# Substitutions in a minibinder against a YqgF/RNase H-like protein

The target was a YqgF/RNase H-like domain-containing protein from Moraxellaceae.

Target sequence: MIRVGIDCGVKTGFAVATKGVLNRVETLTITKAMEAVKELHGQDPDLVVRIEDARLRKWFGRIDAEQAKYGAGVREGMGSVKRDCSIWEQFCKEQGIKFDLVHPAANMTKTKDAYFKKITGWVGRTSEHSRDAAMLIFGRLK

Starting binder: QPNIYYYIELFLGEPEFRAEYDAIFADHKRKMAAAERRAREAAGGEPIDPDEASPEEMAVYDQLPASLLALVRRYQQ

Predicted structure:
């Protein structure tokens, strides 16, 4: 069974695993990632897409301090990622593709490349986005 | 063995579990920030490859799965 991890955003984290073994760990545009999911779904109709649901992300408290530090740009970026998550959910529903919405707290994000490669054995380039996507599917039995 | 991340996702809606989980992650983030700071200090102002991890950073990463596993096992009982 194929599983796909999606880290939403303009630079989309995209990872593919079969029975928990990673096959692809890439950063793609949204449209290229969706094309890849459609192709994989055609190969395996039981494919499951796992999407980190940024819509559940909470502020870390310190709204005044966070606004002073990050400003309106950070808020707009977060809104854009939430919109992309909604689009991914809609895409999966329209295509009849099975998917899970993963709470951000449940995903081990921000793993450095050195540690990621140690635990996965992955060889090749990664990005923060592709690693975050891979962690949605790596080592998960179901 | 069941994947601990499966059980984390299952239990995360329970307030007691979530509070312990958040505490483990807060501790992890604090330790990681300290390890990163010491790595920068050891570099003496030289650029650090953001994809590399110091031995202390690796040790902090290695602690997290054990803490999460212990929590999950306690909650499964």
């Amino acid at each position: 069974m194929i599983r796909v991890g999606i880290d939403c955003g303009v630079k989309t984290g995209f990872a593919v695993a079969t029975k928990g073994v990673l096959n692809r760990v890439e950063t793609l545009t949204i449209t290229k990632a969706m094309e890849a999911v459609k192709e994989l779904h055609g190969q395996d109709p039981d494919l499951v897409v796992r999407i980190e649901d940024a819509r559940l992300r909470k502020w870390f408290g310190r709204i005044d301090a966070e606004q002073a530090k990050y400003g309106a740009g950070v808020r707009e970026g977060m809104g854009s990622v939430k919109r992309d998550c909604s689009i991914w959910e809609q895409f999966c529903k329209e295509q009849g593709i099975k998917f899970d919405l993963v709470h951000p707290a449940a995903n081990m994000t921000k793993t450095k490349d050195a540690y990621f490669k140690k635990i996965t054995g992955w060889v090749g380039r990664t990005s923060e986005h592709s690693r975050d996507a891979a962690m949605l599917i790596f080592g998960r039995l179901k | 063995q069941p994947n601990i991340y499966y059980y984390i996702e299952l239990f995360l809606g329970e307030p007691e579990f979530r509070a312990e989980y958040d505490a483990i992650f807060a501790d992890h983030k604090r330790k990681m920030a300290a390890a990163e700071r010491r790595a920068r200090e050891a570099a003496g102002g030289e650029p650090i490859d953001p994809d590399e991890a110091s031995p202390e950073e690796m040790a902090v990463y290695d602690q997290l799965p054990a803490s999460l596993l212990a929590l999950v096992r306690r909650y499964q009982q």

All structures and binding outcomes here were computed predictions, not laboratory measurements.

## Trial 1: Y61F/D62E/L64A

In the binder's third helix, Y61 lay against target T111, K112 and Y115 and hydrogen-bonded to the K112 backbone. Binder D62 formed a salt bridge with target K118, and L64 touched target M108. Substituting all three was predicted to be harmful. The variant could not be placed reliably, so the cause was unresolved, although phenylalanine lacks tyrosine's hydrogen-bonding hydroxyl.

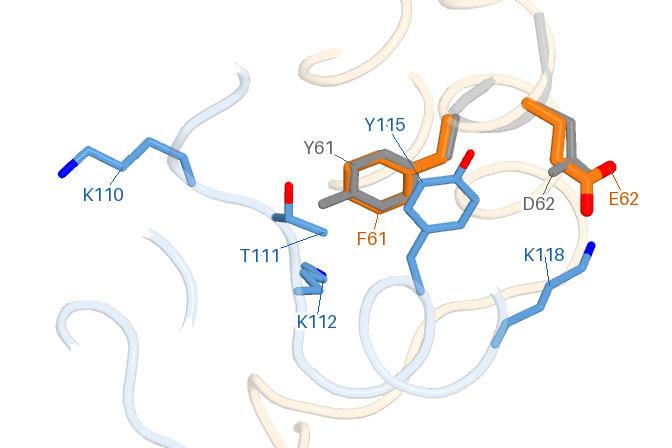
Y61F and D62E overlaid on the earlier pose near target K112, Y115 and K118, with old side chains gray, new ones orange and target residues blue. In every panel, a dashed line is a polar contact in that particular model; the description keeps to bonds found in a majority of the models.

## Trial 2: E9Y/P50D/D51H

Binder E9, in the first helix, formed salt bridges with target R50 and R140. In a binder loop, P50 grazed target K112, while D51 paired with target R131. The combination was predicted to be very harmful and left the binding mode uncertain. Removing carboxylates that faced arginines was a plausible cause.

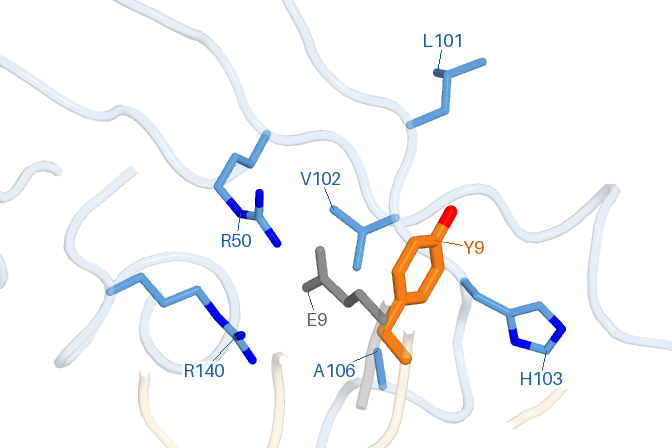
E9Y beside target R50, A106 and R140.

## Trial 3: K29F/P50Y/D51A/M58W

Binder P50 and D51, near target K112 and R131, changed again. With them went second-helix K29, which had no stable contact, and third-helix M58, which rested on target Y115 and K118. This set was predicted to be strongly harmful. No dependable pose emerged; either the lost loop charge or the added aromatic bulk might have mattered.

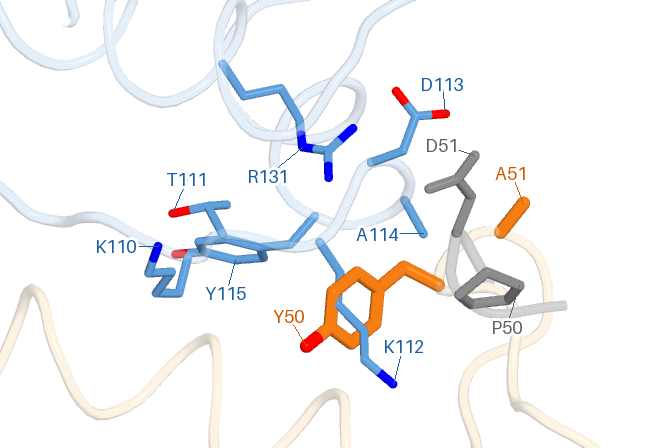
P50Y and D51A overlaid on the earlier pose near target K112, D113 and R131.

## Trial 4: Y5W/K29Y/A53S/Y61L

Binder Y5, in the first helix, contacted target M108 and R140, and Y61 met target T111, K112 and Y115. Binder A53 brushed target K112 and A114, while K29 had no regular partner. The substitutions were predicted to be very harmful, with no trustworthy placement. Leucine could not reproduce Y61's hydrogen bond, but that was only one possible explanation.

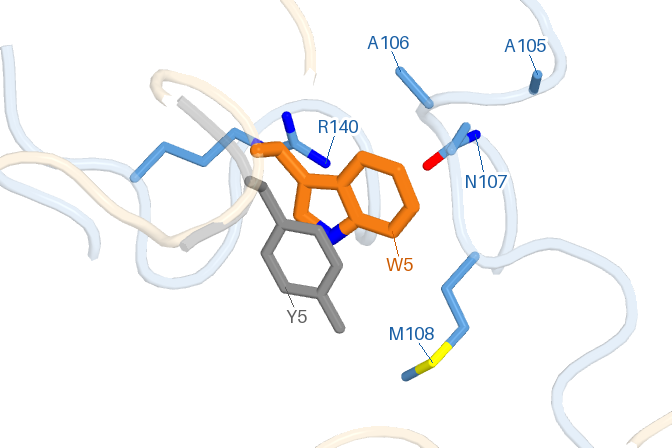
Y5W overlaid on the earlier pose near target M108 and R140.

## Trial 5: L64E

Binder L64, the third-helix leucine against target M108, became glutamate. This was predicted to be helpful, and the variant replaced the starting design as the running best. E64 lay against target T109 and hydrogen-bonded to it, and binder H28 also gained contact with T109. This stretch of target loop apparently suited a side chain able to accept a hydrogen bond better than a purely hydrophobic one.

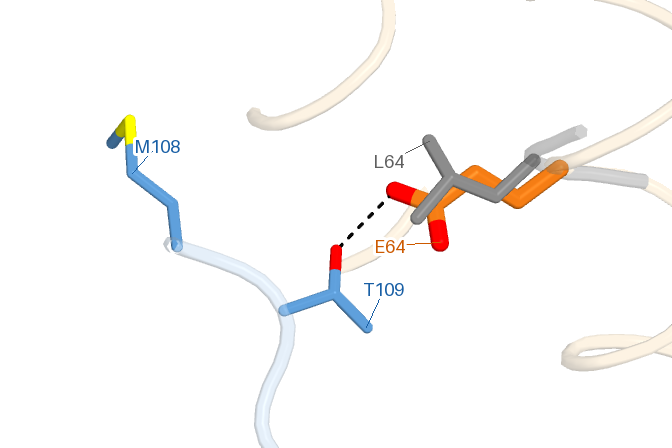
L64E beside target M108 and T109.

## Trial 6: E9S/E57A/Y61R

In the running best, binder E9 paired with target R50 and R140, and third-helix E57 with target K112. Binder Y61 hydrogen-bonded to the target backbone at K110 and K112. Replacing them was predicted to be severely harmful. No credible pose was available, but removing acids and adding an arginine probably worked against this positively charged surface.

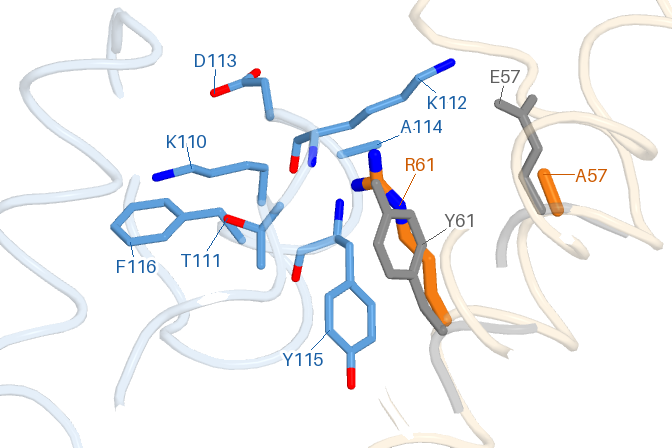
Y61R and E57A overlaid on the earlier pose near target K110, K112 and Y115.

## Trial 7: Y5I/E9Q/M58S/D62T

Binder Y5 touched target R140, and M58 covered target A114, Y115 and K118. Binder E9 held salt bridges to target R50 and R140, as D62 did to target K118. The result was again predicted to be very harmful, and the complex was poorly defined. Neutralizing the acids and shrinking the packing residues could both have contributed.

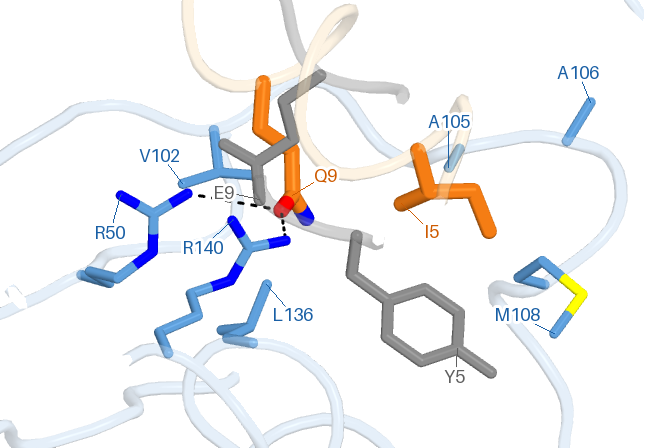
E9Q and Y5I near target R50, M108 and R140.

## Trial 8: L12M/Q63E/P65E

Binder L12, in the first helix, sat against target A105 and A106. In the third helix, Q63 had no lasting contact and P65 only skimmed target Y115. These substitutions were predicted to be very helpful and joined L64E in the running best.

Binder M12 kept leucine's partners, E63 remained unengaged, and E65 hydrogen-bonded to target Y115. Binder Y5 gained target M135, while E9 and Y21 lost their packing against target A106 and A105, respectively. The new hydrogen bond, removal of a proline from a helix and extra negative charge were all plausible benefits, though none was tested alone.

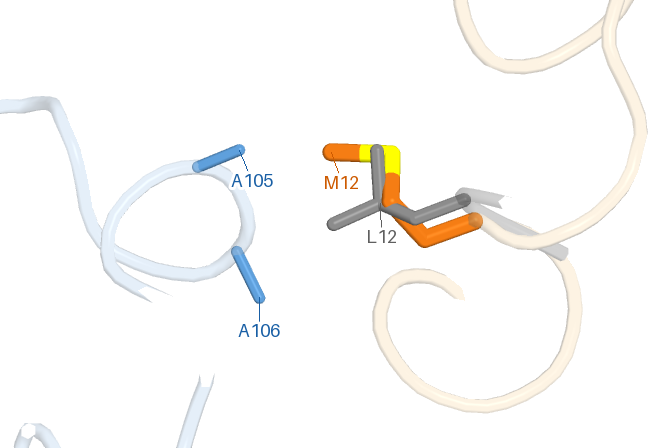
L12M beside target A105 and A106.

## Trial 9: Y5M/Y6V/D51W

Binder Y5 now nestled against target M135, F138 and R140, and neighboring Y6 also touched that arginine. Binder D51 had a backbone hydrogen bond with target D113 and a salt bridge to R131. Changing the three was predicted to be very harmful. Binder M5 instead met target A106, N107 and L136, V6 lost steady contact, and W51 rested on target D113 and T126. The new packing apparently could not replace the aromatic contacts and the loop's polar bonds.

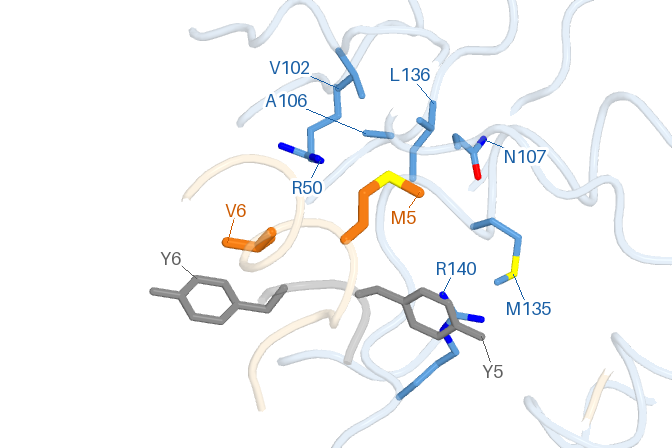
Y5M and Y6V near target A106, N107, M135, L136 and R140.

## Trial 10: Q1K/E36A/E64N

At the binder's N terminus, Q1 had no stable partner. Second-helix E36 paired with target K112, and E64 hydrogen-bonded to target T109. The trio of substitutions was predicted to be strongly harmful. Binder K1 only brushed target G139 and L141, and A36 had no steady contact. Binder N64 scarcely reached target T109, which also lost contact with binder F25, H28 and Y61. That loosening, the missing salt bridge or the more positive charge could have been responsible.

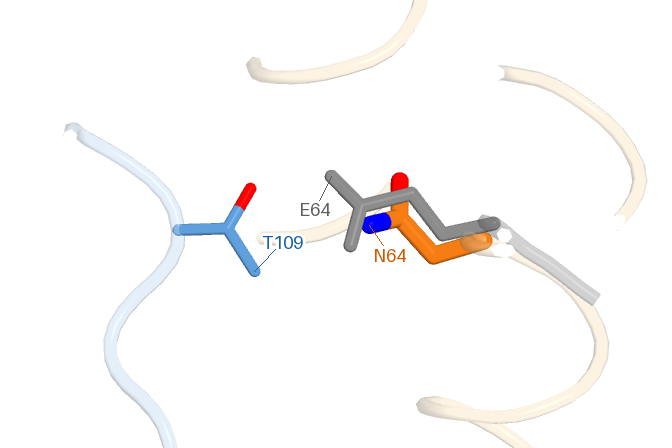
E64N beside target T109.

## Trial 11: M12R/R18L/Y21F/E64S

Binder M12 contacted target A105 and A106. In the second helix, R18 lightly touched target H103 and A105, and Y21 hydrogen-bonded to the A105 backbone. Binder E64 engaged target T109. Together the substitutions were predicted to be very harmful. Without a reliable pose, the loss of Y21's hydroxyl and E64's carboxylate remained only suspects.

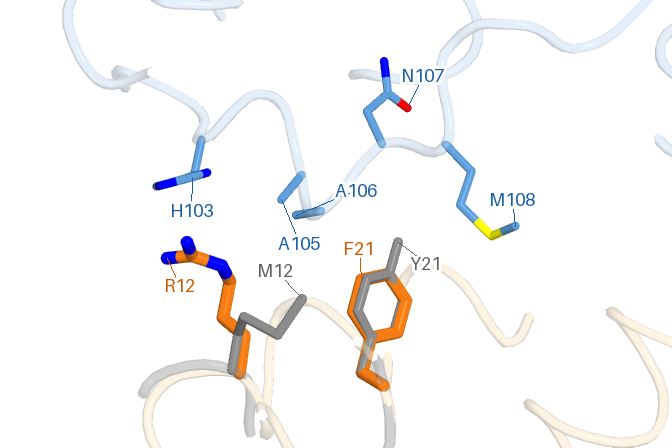
Y21F and M12R near target H103, A105 and A106.

## Trial 12: E9Q/R18W/Y21M/P50A

This trial replaced binder E9, the partner of target R50 and R140, and binder Y21, bonded to the target A105 backbone. Binder R18 and P50 had only marginal contacts. It was predicted to be severely harmful, and the binder shifted. Q9 met target V102 and hydrogen-bonded to the H103 backbone, W18 reached target F60, and M21 had no steady partner. The shift suggested that the lost polar interactions had helped set the binder's position.

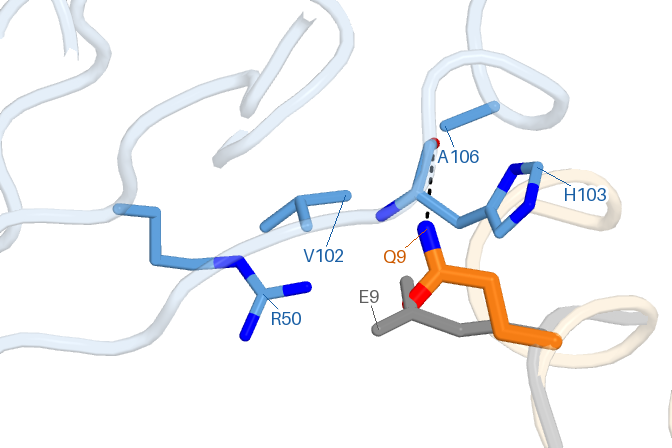
E9Q near target R50, V102 and H103, with the old binder overlaid on the new pose.

## Trial 13: F25Q

Binder F25, in the second helix, lay against target M108 and T109. Glutamine there was predicted to be harmful. Q25 hydrogen-bonded to T109 but no longer packed against M108; elsewhere, binder N3 gained target G139 and M12 lost target A105. In this background, the hydrogen bond seemingly did not repay the loss of the ring's packing.

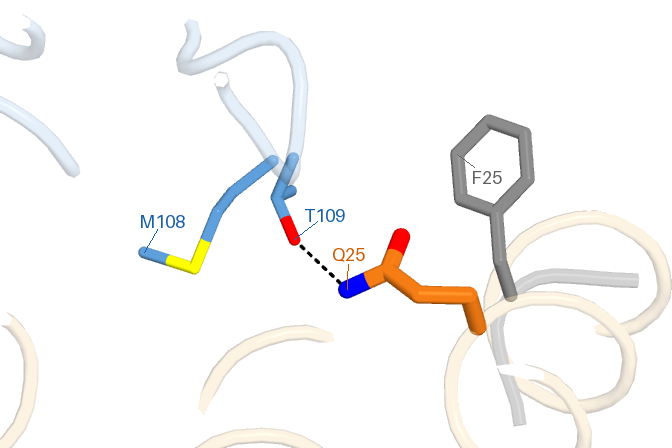
F25Q beside target M108 and T109.

## Trial 14: M58Y

Binder M58 rested on target A114 and Y115. This single substitution was predicted to be very harmful. Y58 kept those contacts and added target K118, while binder Y61 lost its packing against target K112 and M12 lost target A105. The tyrosine's own contacts did not explain the penalty, though a rigid ring replacing flexible methionine may have disturbed nearby Y61.

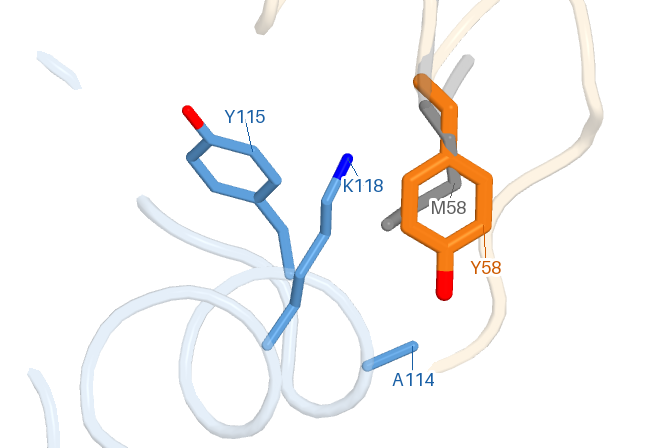
M58Y beside target A114, Y115 and K118.

## Trial 15: I8L/F25Q/E57D/Y61E

Binder I8 grazed target A106, F25 contacted target M108 and T109, and E57 paired with target K112. Binder Y61 lay among target T109, T111, K112 and Y115, bonded to the target backbone. The set was predicted to be very harmful and yielded no convincing pose. Losing the extensively engaged Y61 was the likeliest cause, though it was not isolated.

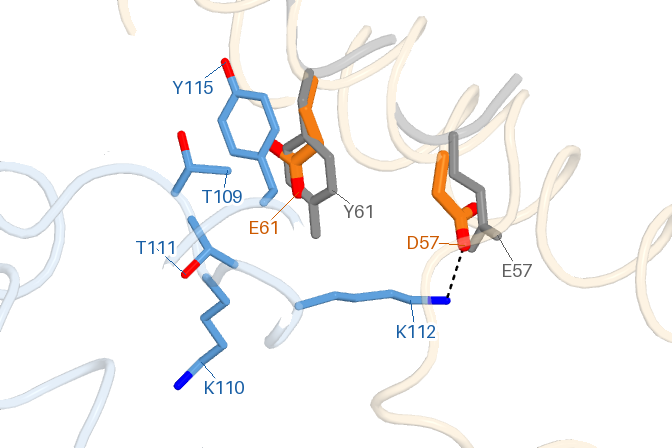
Y61E and E57D near target T109, K110, K112 and Y115.

## Trial 16: E64R

The charge was reversed at binder E64, which touched and hydrogen-bonded to target T109. This was predicted to be harmful. R64 bonded to the target K110 backbone instead, and binder F25, H28 and Y61 all lost contact with T109. New hydrogen bonds from binder N3 and D62 did not compensate, suggesting that glutamate helped organize the cluster around T109.

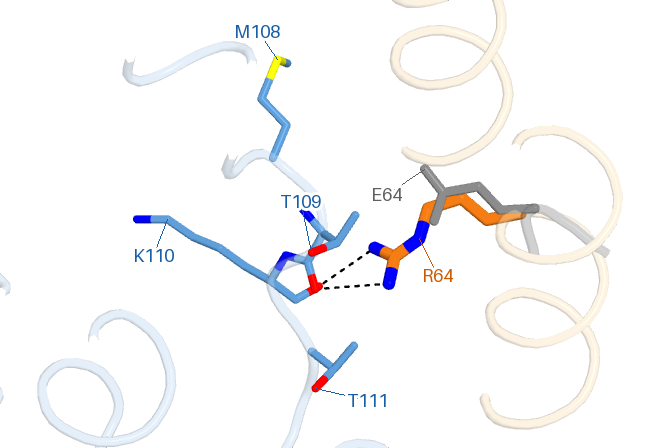
E64R beside target T109 and K110.

## Trial 17: N3H/E9D/F25Q/E57D

Binder N3, in the N-terminal loop, lightly touched target G139, and F25 lay on target M108 and T109. Binder E9 paired with target R50 and R140, and E57 with target K112. The combination was predicted to be helpful and became the running best.

Binder H3 settled against target F138 and G139. The shorter D9 and D57 kept their salt bridges and added packing against target R140 and K112, respectively, while Q25 made only faint contact. Binder Y21 moved its hydrogen bond from the backbone of target A105 to that of N107, and M32 gained target K112. Because F25Q alone had been predicted to be harmful, the other substitutions probably outweighed or altered its effect.

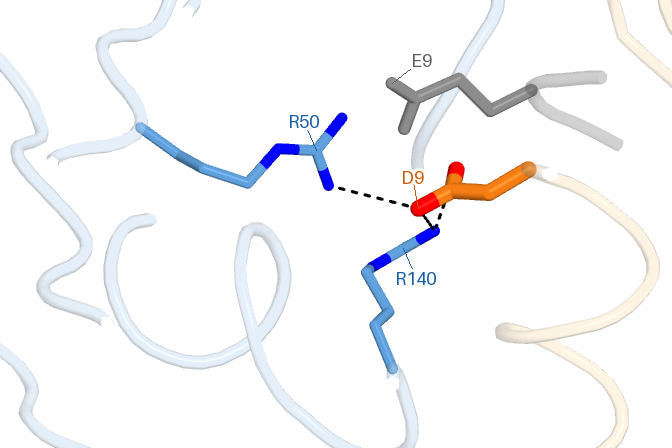
E9D beside target R50 and R140.

## The resulting design: N3H/E9D/L12M/F25Q/E57D/Q63E/L64E/P65E

The best design overall carried the substitutions of trials 5, 8 and 17. Together they were predicted to be very helpful relative to the start, and the interface was modelled with confidence.

Final binder: QPHIYYYIDLFMGEPEFRAEYDAIQADHKRKMAAAERRAREAAGGEPIDPDEASPEDMAVYDEEEASLLALVRRYQQ

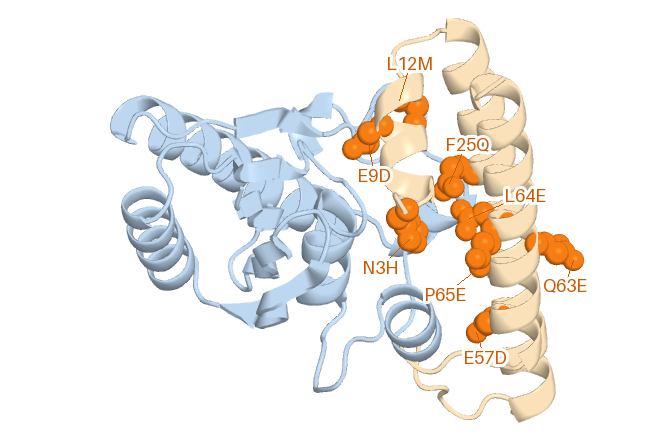
The whole final complex, with the target pale blue, the binder pale orange and side chains that differ from the start as orange spheres.

## What this target wants from a binder

The predictions favored acids facing the target's basic residues: binder position 9 against R50 and R140, 51 against R131, 57 against K112, and 62 against K118. Both glutamate and aspartate formed the salt bridges at 9 and 57. Every trial that removed one of these charges was predicted to be very harmful, although each included other substitutions.

In the binder's third helix, they favored tyrosine at 61, which combined ring packing with hydrogen bonds to the target K110 and K112 backbone. Around it, they favored methionine at 58 against target A114 and Y115, glutamate at 64 for target T109, and glutamate at 65 for target Y115. Single substitutions supported the choices at 58 and 64; those at 61 and 65 rested on combinations.

Aromatic side chains carried much of the remaining modelled interface. Binder H3 and Y5 met target F138, with Y5 also reaching I119, M135 and R140. Binder Y6 lay against target L141, and Y21 bonded to the target N107 and M108 backbone.

The predictions argued against neutralizing the paired acids, replacing the interface tyrosines, or introducing tyrosine at 58, arginine at 64 or glutamine at 25 on its own. Each of those last three gained a contact yet was predicted to be harmful, so a new contact is best weighed against the packing lost around it.